# Reading an antibody interface with an HMA domain, swap by swap

The target is an HMA domain-containing protein from Planococcaceae, or possibly one domain of it: MRKMTIFVTEAKSQRPIRELEDLLLKEPGVERALVNVADGEVKLELDETEIKESQIIRLIKEAGFHVE

The starting binder is an antibody Fv: VH: QVQLVQSGAEVKKPGASVKVSCKASGYDFDFDRLNWMRQAPGQGLEWMGWILPRVDKTKYADKFQGRVTFTLDTSISTAYMELSRLRSDDTAVYYCAREIKSINAFGYWGQGTLVTVSS VL: DVVMTQSPLSLPVTLGQPASISCRSSQSYDPNDDFGGVHWYLQKPGQSPQLLIYKVSNRFSGVPDRFSGSGSGTDFTLKISRVEAEDVGVYYCMQYSHGRATFGQGTKLEIK

The two are predicted to dock like this:
């Protein structure tokens, strides 16, 4: 397992946070996702044998979110 | 008030399957993982896995992979655990428990379901 | 897999006296890990398990303050400052990490 922290611009209110969490939690290899509404911090626990950090970034961007 | 109510005791023969239900109330059923444990007579607790209703995602303990299936009926806030190809050492009390996301611990447990597997 | 080892496995105690239960993990616990924890449960006779302590030292709702937890790294302790009759049962530590839970063997607490 590998931990990853990113900041997502839109992850500062309830609806974008729920959409982002669902997007991430659906992925094989994403074990946990925690979003801090105060600053858009997204903490992830990943199975690096199933998904890479770069694939997480691409997934988020393709869904229309902005990674800071 | 959080409550988990499980189905009644079952008696099965070796080779059969059993399906235990766990009806949840008093919290957002979608939000938290529902974990399954079992306890053989006179033995300790054994974790079997979880289901996350929100995204219909499961994880199974390696020991049970291929024999256990977790499913949901979200319209009635109910989870199911089905264990197949039963053998006598599957005799146990089976528990469901709500994992509280903010603390990562099993805060609320069902009453348990005794499954007896005998010839 | 993480292995949780409890000691003692049997703990006879005189009413009103303190009790201490140890749990050792085969894997070190990071206190800054938002995704895991070391937890303690009590199973009273004939009942389902109940959560006592979560994330090493935090009492769950409704748990009396005579229960406390401590530890770091691989070594964790549950303490009961003054044992009461209602404290009888089997105590389990559990480590939760990487989406997987592992219970210790249990410690049976009995009144002498």
């Amino acid at each position: 397992m590998r931990k990853m922290t990113i900041f997502v611009t839109e992850a500062k209110s309830q609806r974008p946070i729920r959409e982002l969490e669902d997007l991430l939690l659906k992925e094989p290899g994403v074990e946990r996702a925690l979003v801090n509404v105060a600053d858009g911090e997204v903490k992830l626990e990943l199975d690096e044998t199933e998904i890479k950090e770069s694939q997480i970034i691409r997934l988020i961007k393709e869904a229309g979110f902005h990674v800071e | 008030q959080v409550q988990l109510v499980q189905s009644g005791a079952e008696v099965k023969k070796p080779g059969a399957s059993v399906k235990v239900s766990c009806k949840a109330s008093g919290y957002d059923f979608d939000f938290d993982r529902l974990n399954w444990m079992r306890q053989a007579p006179g033995q300790g607790l054994e974790w079997m896995g979880w289901i996350l209703p929100r995204v219909d995602k499961t994880k199974y303990a390696d020991k049970f992979q291929g024999r256990v299936t977790f499913t949901l009926d979200t319209s009635i806030s109910t989870a199911y655990m089905e264990l197949s190809r039963l053998r006598s050492d599957d005799t146990a009390v089976y528990y469901c428990a709500r994992e509280i996301k903010s603390i990562n611990a099993f805060g609320y447990w069902g009453q348990g379901t005794l499954v007896t597997v005998s010839s | 897999d993480v292995v949780m080892t409890q000691s003692p496995l049997s703990l006879p105690v005189t009413l009103g006296q303190p009790a201490s239960i140890s749990c050792r993990s085969s894997q070190s616990y990071d206190p800054n890990d938002d995704f895991g924890g070391v937890h303690w449960y009590l199973q009273k006779p004939g009942q389902s398990p109940q959560l006592l302590i979560y994330k090493v030292s935090n009492r769950f709702s409704g748990v009396p303050d005579r229960f406390s937890g401590s530890g770091s790294g691989t070594d964790f302790t549950l303490k009961i400052s003054r044992v009461e009759a209602e404290d009888v049962g089997v105590y389990y530590c559990m480590q939760y990490s990487h989406g997987r839970a592992t219970f210790g063997q249990g410690t049976k607490l009995e009144i002498k």

Binder residues carry a VH or VL label, and unlabelled residues belong to the target. Numbering runs sequentially along each chain.

The site spans a helix and neighbouring strands. The helix presents Arg18, Glu21, Asp22, Leu25 and Lys26, then gives way to a loop containing Glu27 and Val30. The strands mix charged residues (Lys3, Glu31, Arg32, Lys43, Glu45) with hydrophobic ones such as Leu34.

Each design is made from the best one so far, the template, and compared with it. Every structure here, like every gain, loss or tie, is a computational estimate rather than a measurement.

## 1. Leucine in place of VL Phe35

This design is predicted to underperform the template. In CDR-L1, the phenylalanine lies against Lys3, Arg32, Leu34, Lys43, Leu44 and Glu45, whereas the leucine version has no reliable modelled position on the target. Leucine is also hydrophobic, but probably cannot cover these strands as a broad, flat ring does.

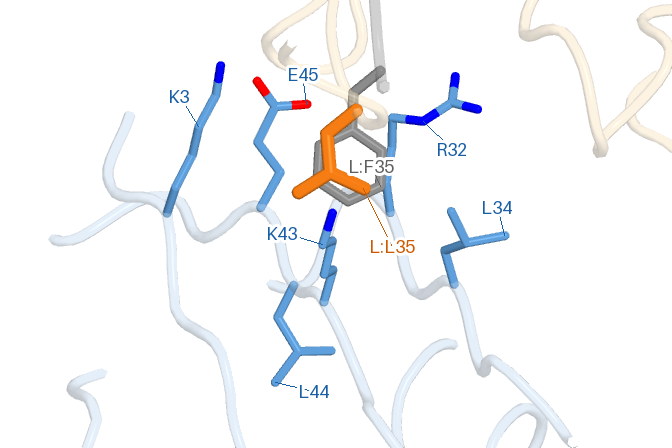
Leucine (orange) in place of VL Phe35 (gray), with target Lys3, Arg32, Leu34, Lys43, Leu44 and Glu45 in blue. The close-ups each come from a single predicted structure, whose polar contacts are dashed; the text goes by what most predictions agree on, which may be fewer bonds.

## 2. Tyrosine in place of VH Ser102

Set against the template, this design shows about the same predicted binding. The CDR-H3 serine makes no lasting contact, while tyrosine reaches Leu34 and hydrogen-bonds to the backbone of Val35. The contacts do not explain why this brings no gain, and the template is unchanged.

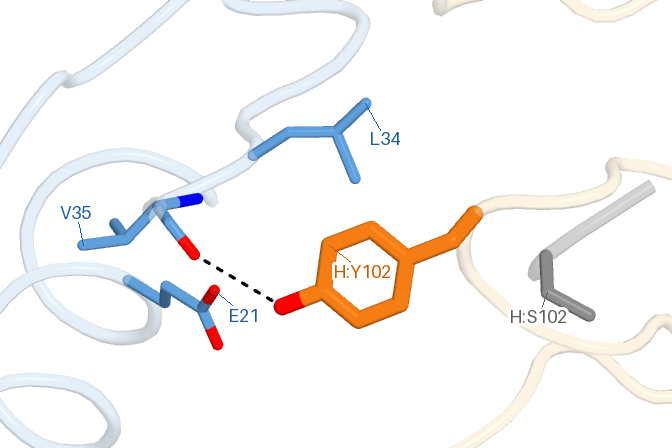
Tyrosine in place of VH Ser102, with target Glu21, Leu34 and Val35.

## 3. Asparagine in place of VH Trp50

With this swap, predicted binding holds steady. The tryptophan only grazes Glu31, and asparagine makes no consistent contact. VH Arg33 also loses its salt bridge to Glu31, which suggests that neither the large ring nor that bridge is essential here. The template keeps tryptophan.

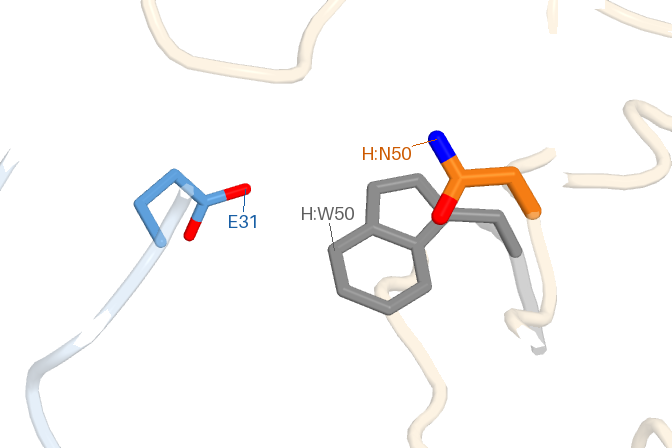
Asparagine in place of VH Trp50, with target Glu31.

## 4. Aspartate in place of VH Glu99, asparagine in place of VL Asp34, isoleucine in place of VL Phe35

Together, these swaps are predicted to fall far short of the template. Beforehand, VH Glu99 forms a salt bridge with Arg32, VL Asp34 pairs with Lys43, and VL Phe35 covers the strands. Afterwards, the complex cannot be modelled with confidence. Shortening one acid, neutralising another and removing the ring could each hurt, but their shares cannot be separated.

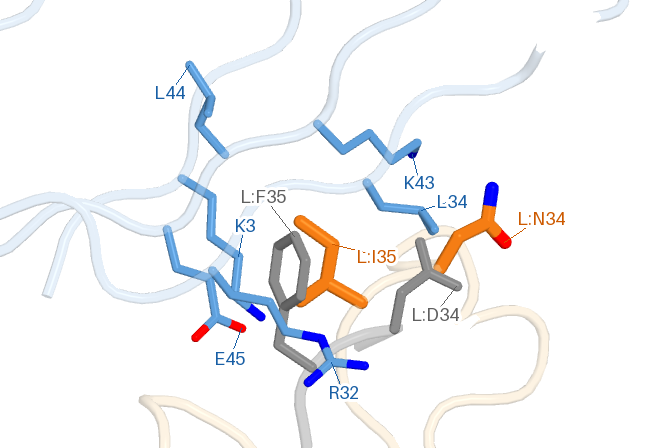
Isoleucine in place of VL Phe35 and asparagine in place of VL Asp34, with target residues including Lys3, Arg32 and Lys43.

## 5. Asparagine in place of VH Lys57

Compared with the template, this design has inferior predicted binding. The CDR-H2 lysine hydrogen-bonds to the backbone of Leu25, Glu27 and Val30, where the helix ends. Exposed carbonyl oxygens at such a site suit a positively charged amine. Asparagine is neutral and probably too short to reach them, though its own contacts are uncertain.

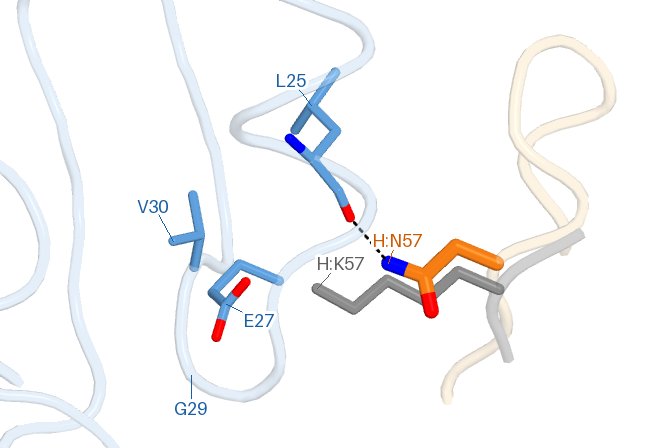
Asparagine in place of VH Lys57, with target Leu25, Glu27, Gly29 and Val30.

## 6. Glutamine in place of VH Arg54

With glutamine here, predicted binding improves. The arginine forms salt bridges with Glu21 and Asp22 and a hydrogen bond to the backbone of Arg18, but it also brings its positive charge close to that of Arg18.

Glutamine hydrogen-bonds to the same acids and rests against Arg18. A neutral, polar side chain seems to suit this patch of mixed charge, keeping the partners while shedding the repulsion. This design becomes the template.

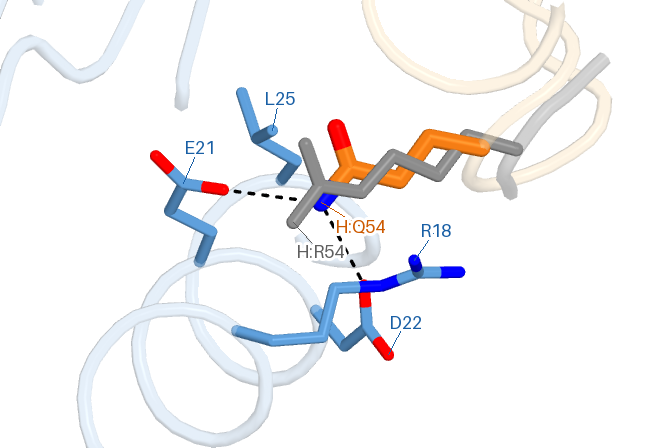
Glutamine in place of VH Arg54, with target Arg18, Glu21, Asp22 and Leu25.

## 7. Isoleucine in place of VH Leu52

This design is predicted to underperform the template by a wide margin. The leucine merely brushes Leu25, yet isoleucine leaves the binder without a dependable placement. So light a contact does not explain the loss. One possibility is that branching nearer the backbone disturbs the shape of CDR-H2.

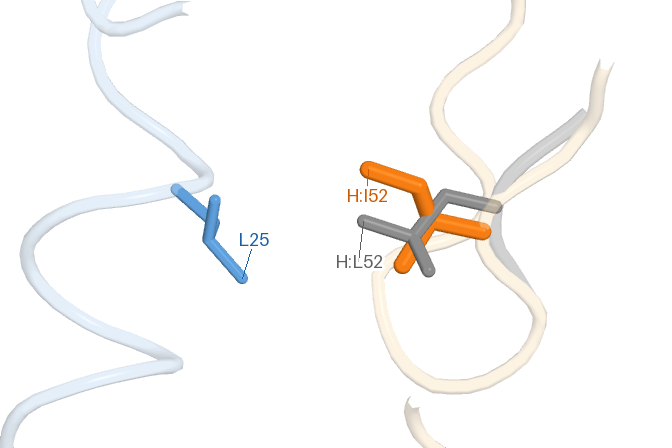
Isoleucine in place of VH Leu52, with target Leu25.

## 8. Tyrosine in place of VH Arg33

In predicted binding, this design is hard to tell from the template. Like the arginine, tyrosine hydrogen-bonds to the backbone of Glu31 and leans on Arg32. It gives up the salt bridge to Glu31 but removes a positive charge beside Arg32, and these effects may cancel. Among other shifts, Arg32 trades a hydrogen bond with VH Asn104 for one with VL Tyr96. The swap is not carried forward.

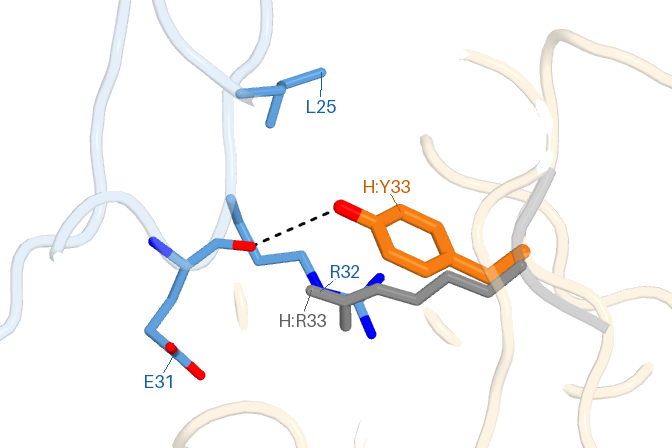
Tyrosine in place of VH Arg33, with target Leu25, Glu31 and Arg32.

## 9. Isoleucine in place of VH Gln54

With this swap, predicted binding weakens sharply, and no trustworthy complex emerges. Isoleucine cannot reproduce glutamine's hydrogen bonds to Glu21 and Asp22. Being neutral next to Arg18 is apparently not enough, as the position also seems to need a polar group for those acids.

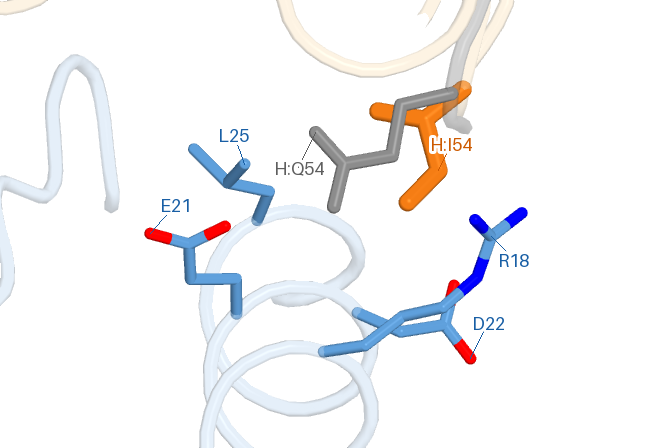
Isoleucine in place of VH Gln54, with target Arg18, Glu21, Asp22 and Leu25.

## 10. Tyrosine in place of VH Lys57

This design is predicted to trail far behind the template, and how it would sit on the target is unclear. Tyrosine has more reach than asparagine, but its rigid ring and neutral hydroxyl are probably poor substitutes for a flexible amine bonded to the backbone of Leu25, Glu27 and Val30.

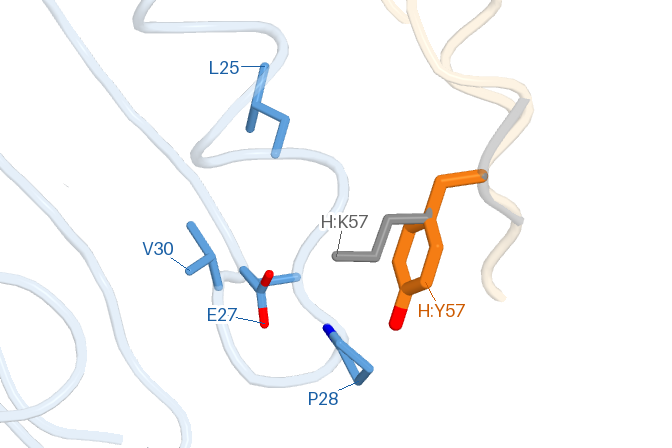
Tyrosine in place of VH Lys57, laid onto the earlier design's pose, with target Leu25, Glu27, Pro28 and Val30.

## 11. Asparagine in place of VH Lys59

Set against the template, this design has far inferior predicted binding. The lysine forms a salt bridge with Glu31, while the shorter, uncharged asparagine finds no regular partner. A new contact between VH Val55 and Asp22 does not compensate. This bridge appears to matter more than the one from VH Arg33, which designs 3 and 8 lose with little net effect.

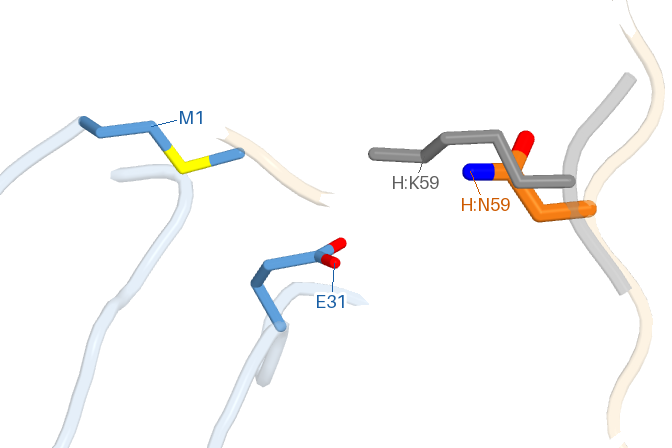
Asparagine in place of VH Lys59, with target Met1 and Glu31.

## 12. Phenylalanine in place of VL Asp34

With phenylalanine here, predicted binding drops steeply. The ring still touches Lys43, but the aspartate's salt bridge is gone. Next door, VL Phe35 loses contact with Lys3 and picks up Ala33. Packing against Lys43 seems to be no replacement for pairing with its charge.

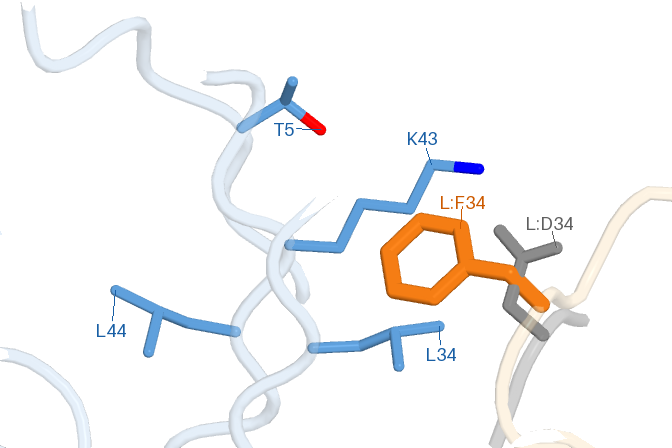
Phenylalanine in place of VL Asp34, with target Thr5, Leu34, Lys43 and Leu44.

## 13. Isoleucine in place of VH Val55, histidine in place of VH Lys57, asparagine in place of VL Gly99

This set is predicted to do much worse than the template. There, VH Val55 sits against Leu25 and Lys26, VH Lys57 holds the backbone at the helix end, and VL Gly99 skims Glu31. The new model is too uncertain to supply contacts. Losing the lysine is a plausible cause given designs 5 and 10, but added bulk at either other position could contribute.

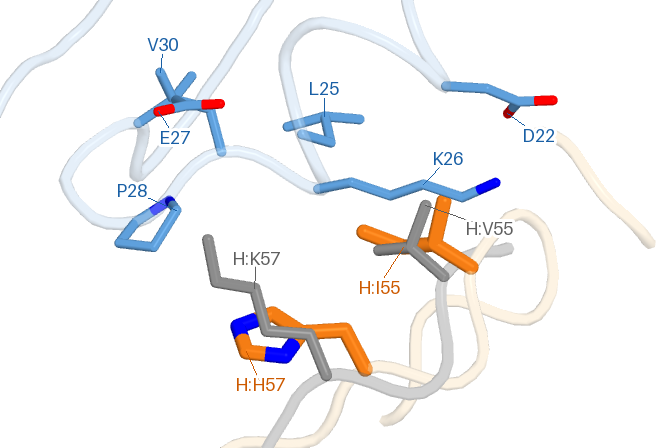
Isoleucine in place of VH Val55 and histidine in place of VH Lys57, with target residues including Leu25, Lys26, Glu27 and Val30.

## 14. Glycine in place of VL Asp34

Next to the template, this design shows much poorer predicted binding and no well-defined fit. Glycine removes the side chain that touches Lys43 and pairs with its charge, and it may also loosen CDR-L1. Since both a large and a tiny replacement fare badly, the missing charge is the likely common cause.

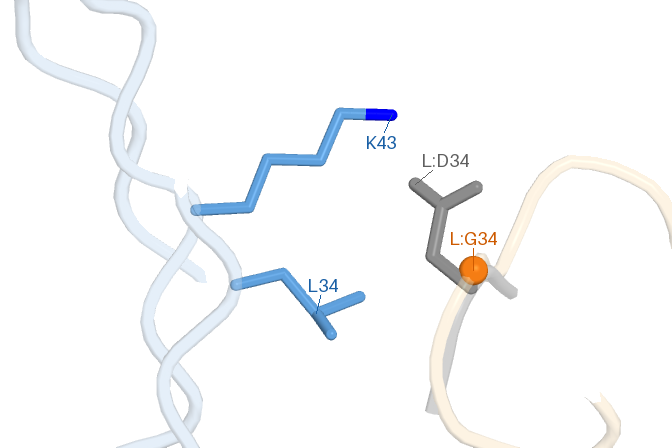
Glycine in place of VL Asp34, with target Leu34 and Lys43.

## 15. Tyrosine in place of VH Ser102

With this swap on the VH Gln54 template, predicted binding improves. As in design 2, tyrosine meets Leu34 and hydrogen-bonds to the backbone of Val35, where serine has no stable contact. This time VH Val55 also reaches Asp22, and VL Tyr96 hydrogen-bonds to Arg32.

The two templates differ only at VH position 54, so the tyrosine's value seems to depend on its background, although the contacts do not establish how. This design becomes the template.

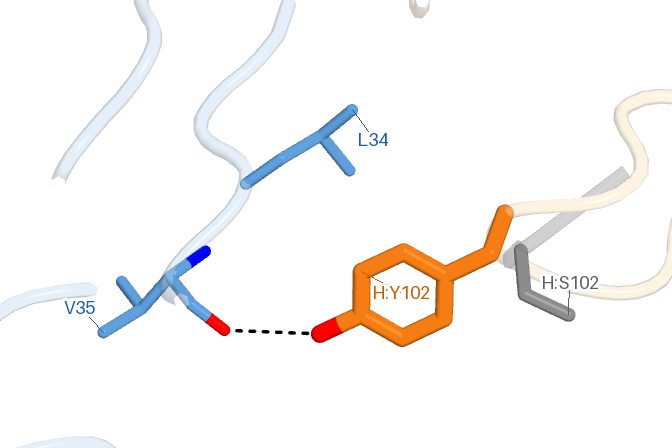
Tyrosine in place of VH Ser102, with target Leu34 and Val35.

## 16. Leucine in place of VH Asn104

This design is predicted to outperform the template. Asparagine hydrogen-bonds to Arg32, whereas leucine nestles against it. Although arginine is charged, its carbon chain and flat end offer a good packing surface, and covering that may be worth more than a hydrogen bond that competes with water. The leucine goes into the template.

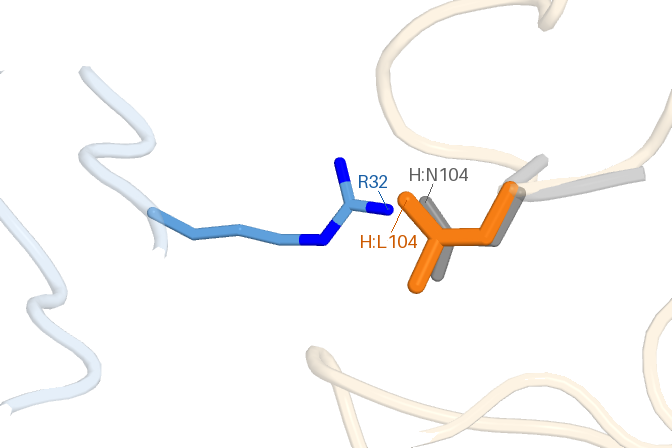
Leucine in place of VH Asn104, with target Arg32.

## 17. Leucine in place of VH Phe31, glutamine in place of VH Leu104, glutamate in place of VL Asp34

Compared with the template, this design has superior predicted binding. At VH position 31, a faint contact with Glu21 becomes a faint one with Arg18. VH Gln104 keeps the packing against Arg32 and adds a hydrogen bond to it. VL Glu34 retains the contact and salt bridge with Lys43, and its longer side chain also bridges to Lys3.

The glutamine and glutamate both offer plausible explanations, but no swap is tested alone. All three are carried into the template.

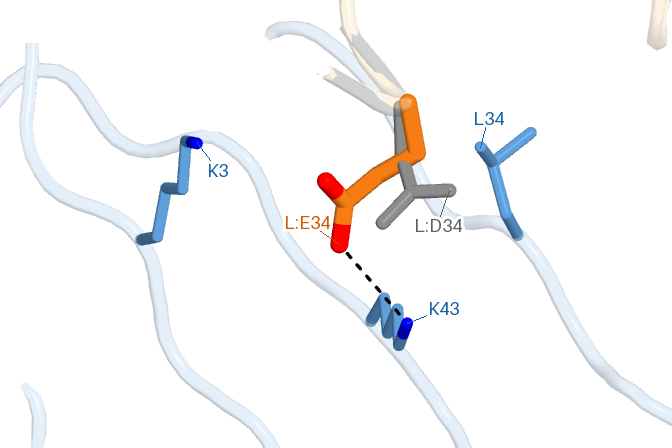
Glutamate in place of VL Asp34, with target Lys3, Leu34 and Lys43.

## 18. Glutamine in place of VH Val55

With this swap, predicted binding weakens. Valine lies against Asp22, Leu25 and Lys26, while glutamine keeps the Leu25 and Lys26 contacts and hydrogen-bonds to Asp22. VH Asp28 gains a salt bridge with Arg18, but VH Gln54 loses its contact with Arg18 and its hydrogen bond to Glu21. The new glutamine may be unsettling a well-placed neighbour, and the template keeps valine.

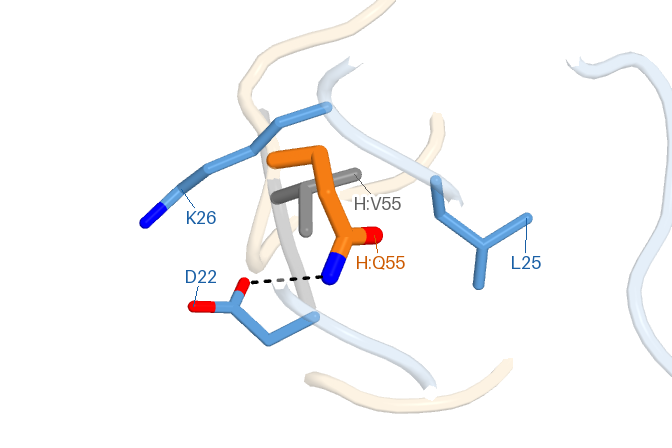
Glutamine in place of VH Val55, with target Asp22, Leu25 and Lys26.

## The resulting binder

Design 17 ranks highest overall: VH: QVQLVQSGAEVKKPGASVKVSCKASGYDFDLDRLNWMRQAPGQGLEWMGWILPQVDKTKYADKFQGRVTFTLDTSISTAYMELSRLRSDDTAVYYCAREIKYIQAFGYWGQGTLVTVSS VL: DVVMTQSPLSLPVTLGQPASISCRSSQSYDPNDEFGGVHWYLQKPGQSPQLLIYKVSNRFSGVPDRFSGSGSGTDFTLKISRVEAEDVGVYYCMQYSHGRATFGQGTKLEIK

It differs from the start by VH Leu31, VH Gln54, VH Tyr102, VH Gln104 and VL Glu34. Its predicted binding is far better, and its interface is modelled with confidence.

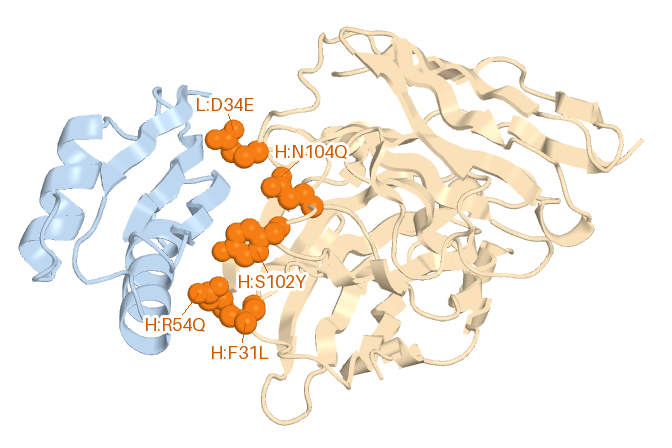
The whole final complex, with the target in pale blue, the binder in pale orange and side chains that differ from the start as orange spheres.

## What this target wants from a binder

On the strands, the predictions favor an aromatic ring with an acid beside it: VL Phe35 to cover the surface around Leu34, and aspartate or glutamate at VL position 34 to pair with Lys43. They also favor the positive charge of VH Lys59 opposite Glu31. Arg32, which pairs with VH Glu99, seems best served by a side chain at VH position 104 that packs against it, such as leucine or glutamine.

On the helix, they favor neutral, polar glutamine at VH position 54, compact valine at VH position 55, and lysine at VH position 57 for the backbone at the helix end. With that glutamine present, VH Tyr102 also helps, reaching across to Leu34 and Val35.

The predictions argue against removing the charges at VH positions 57 and 59 or VL position 34, trading VL Phe35 for an aliphatic residue, or making VH position 54 hydrophobic. They also favor keeping VH Leu52, where even a conservative swap is costly despite very little contact with the target.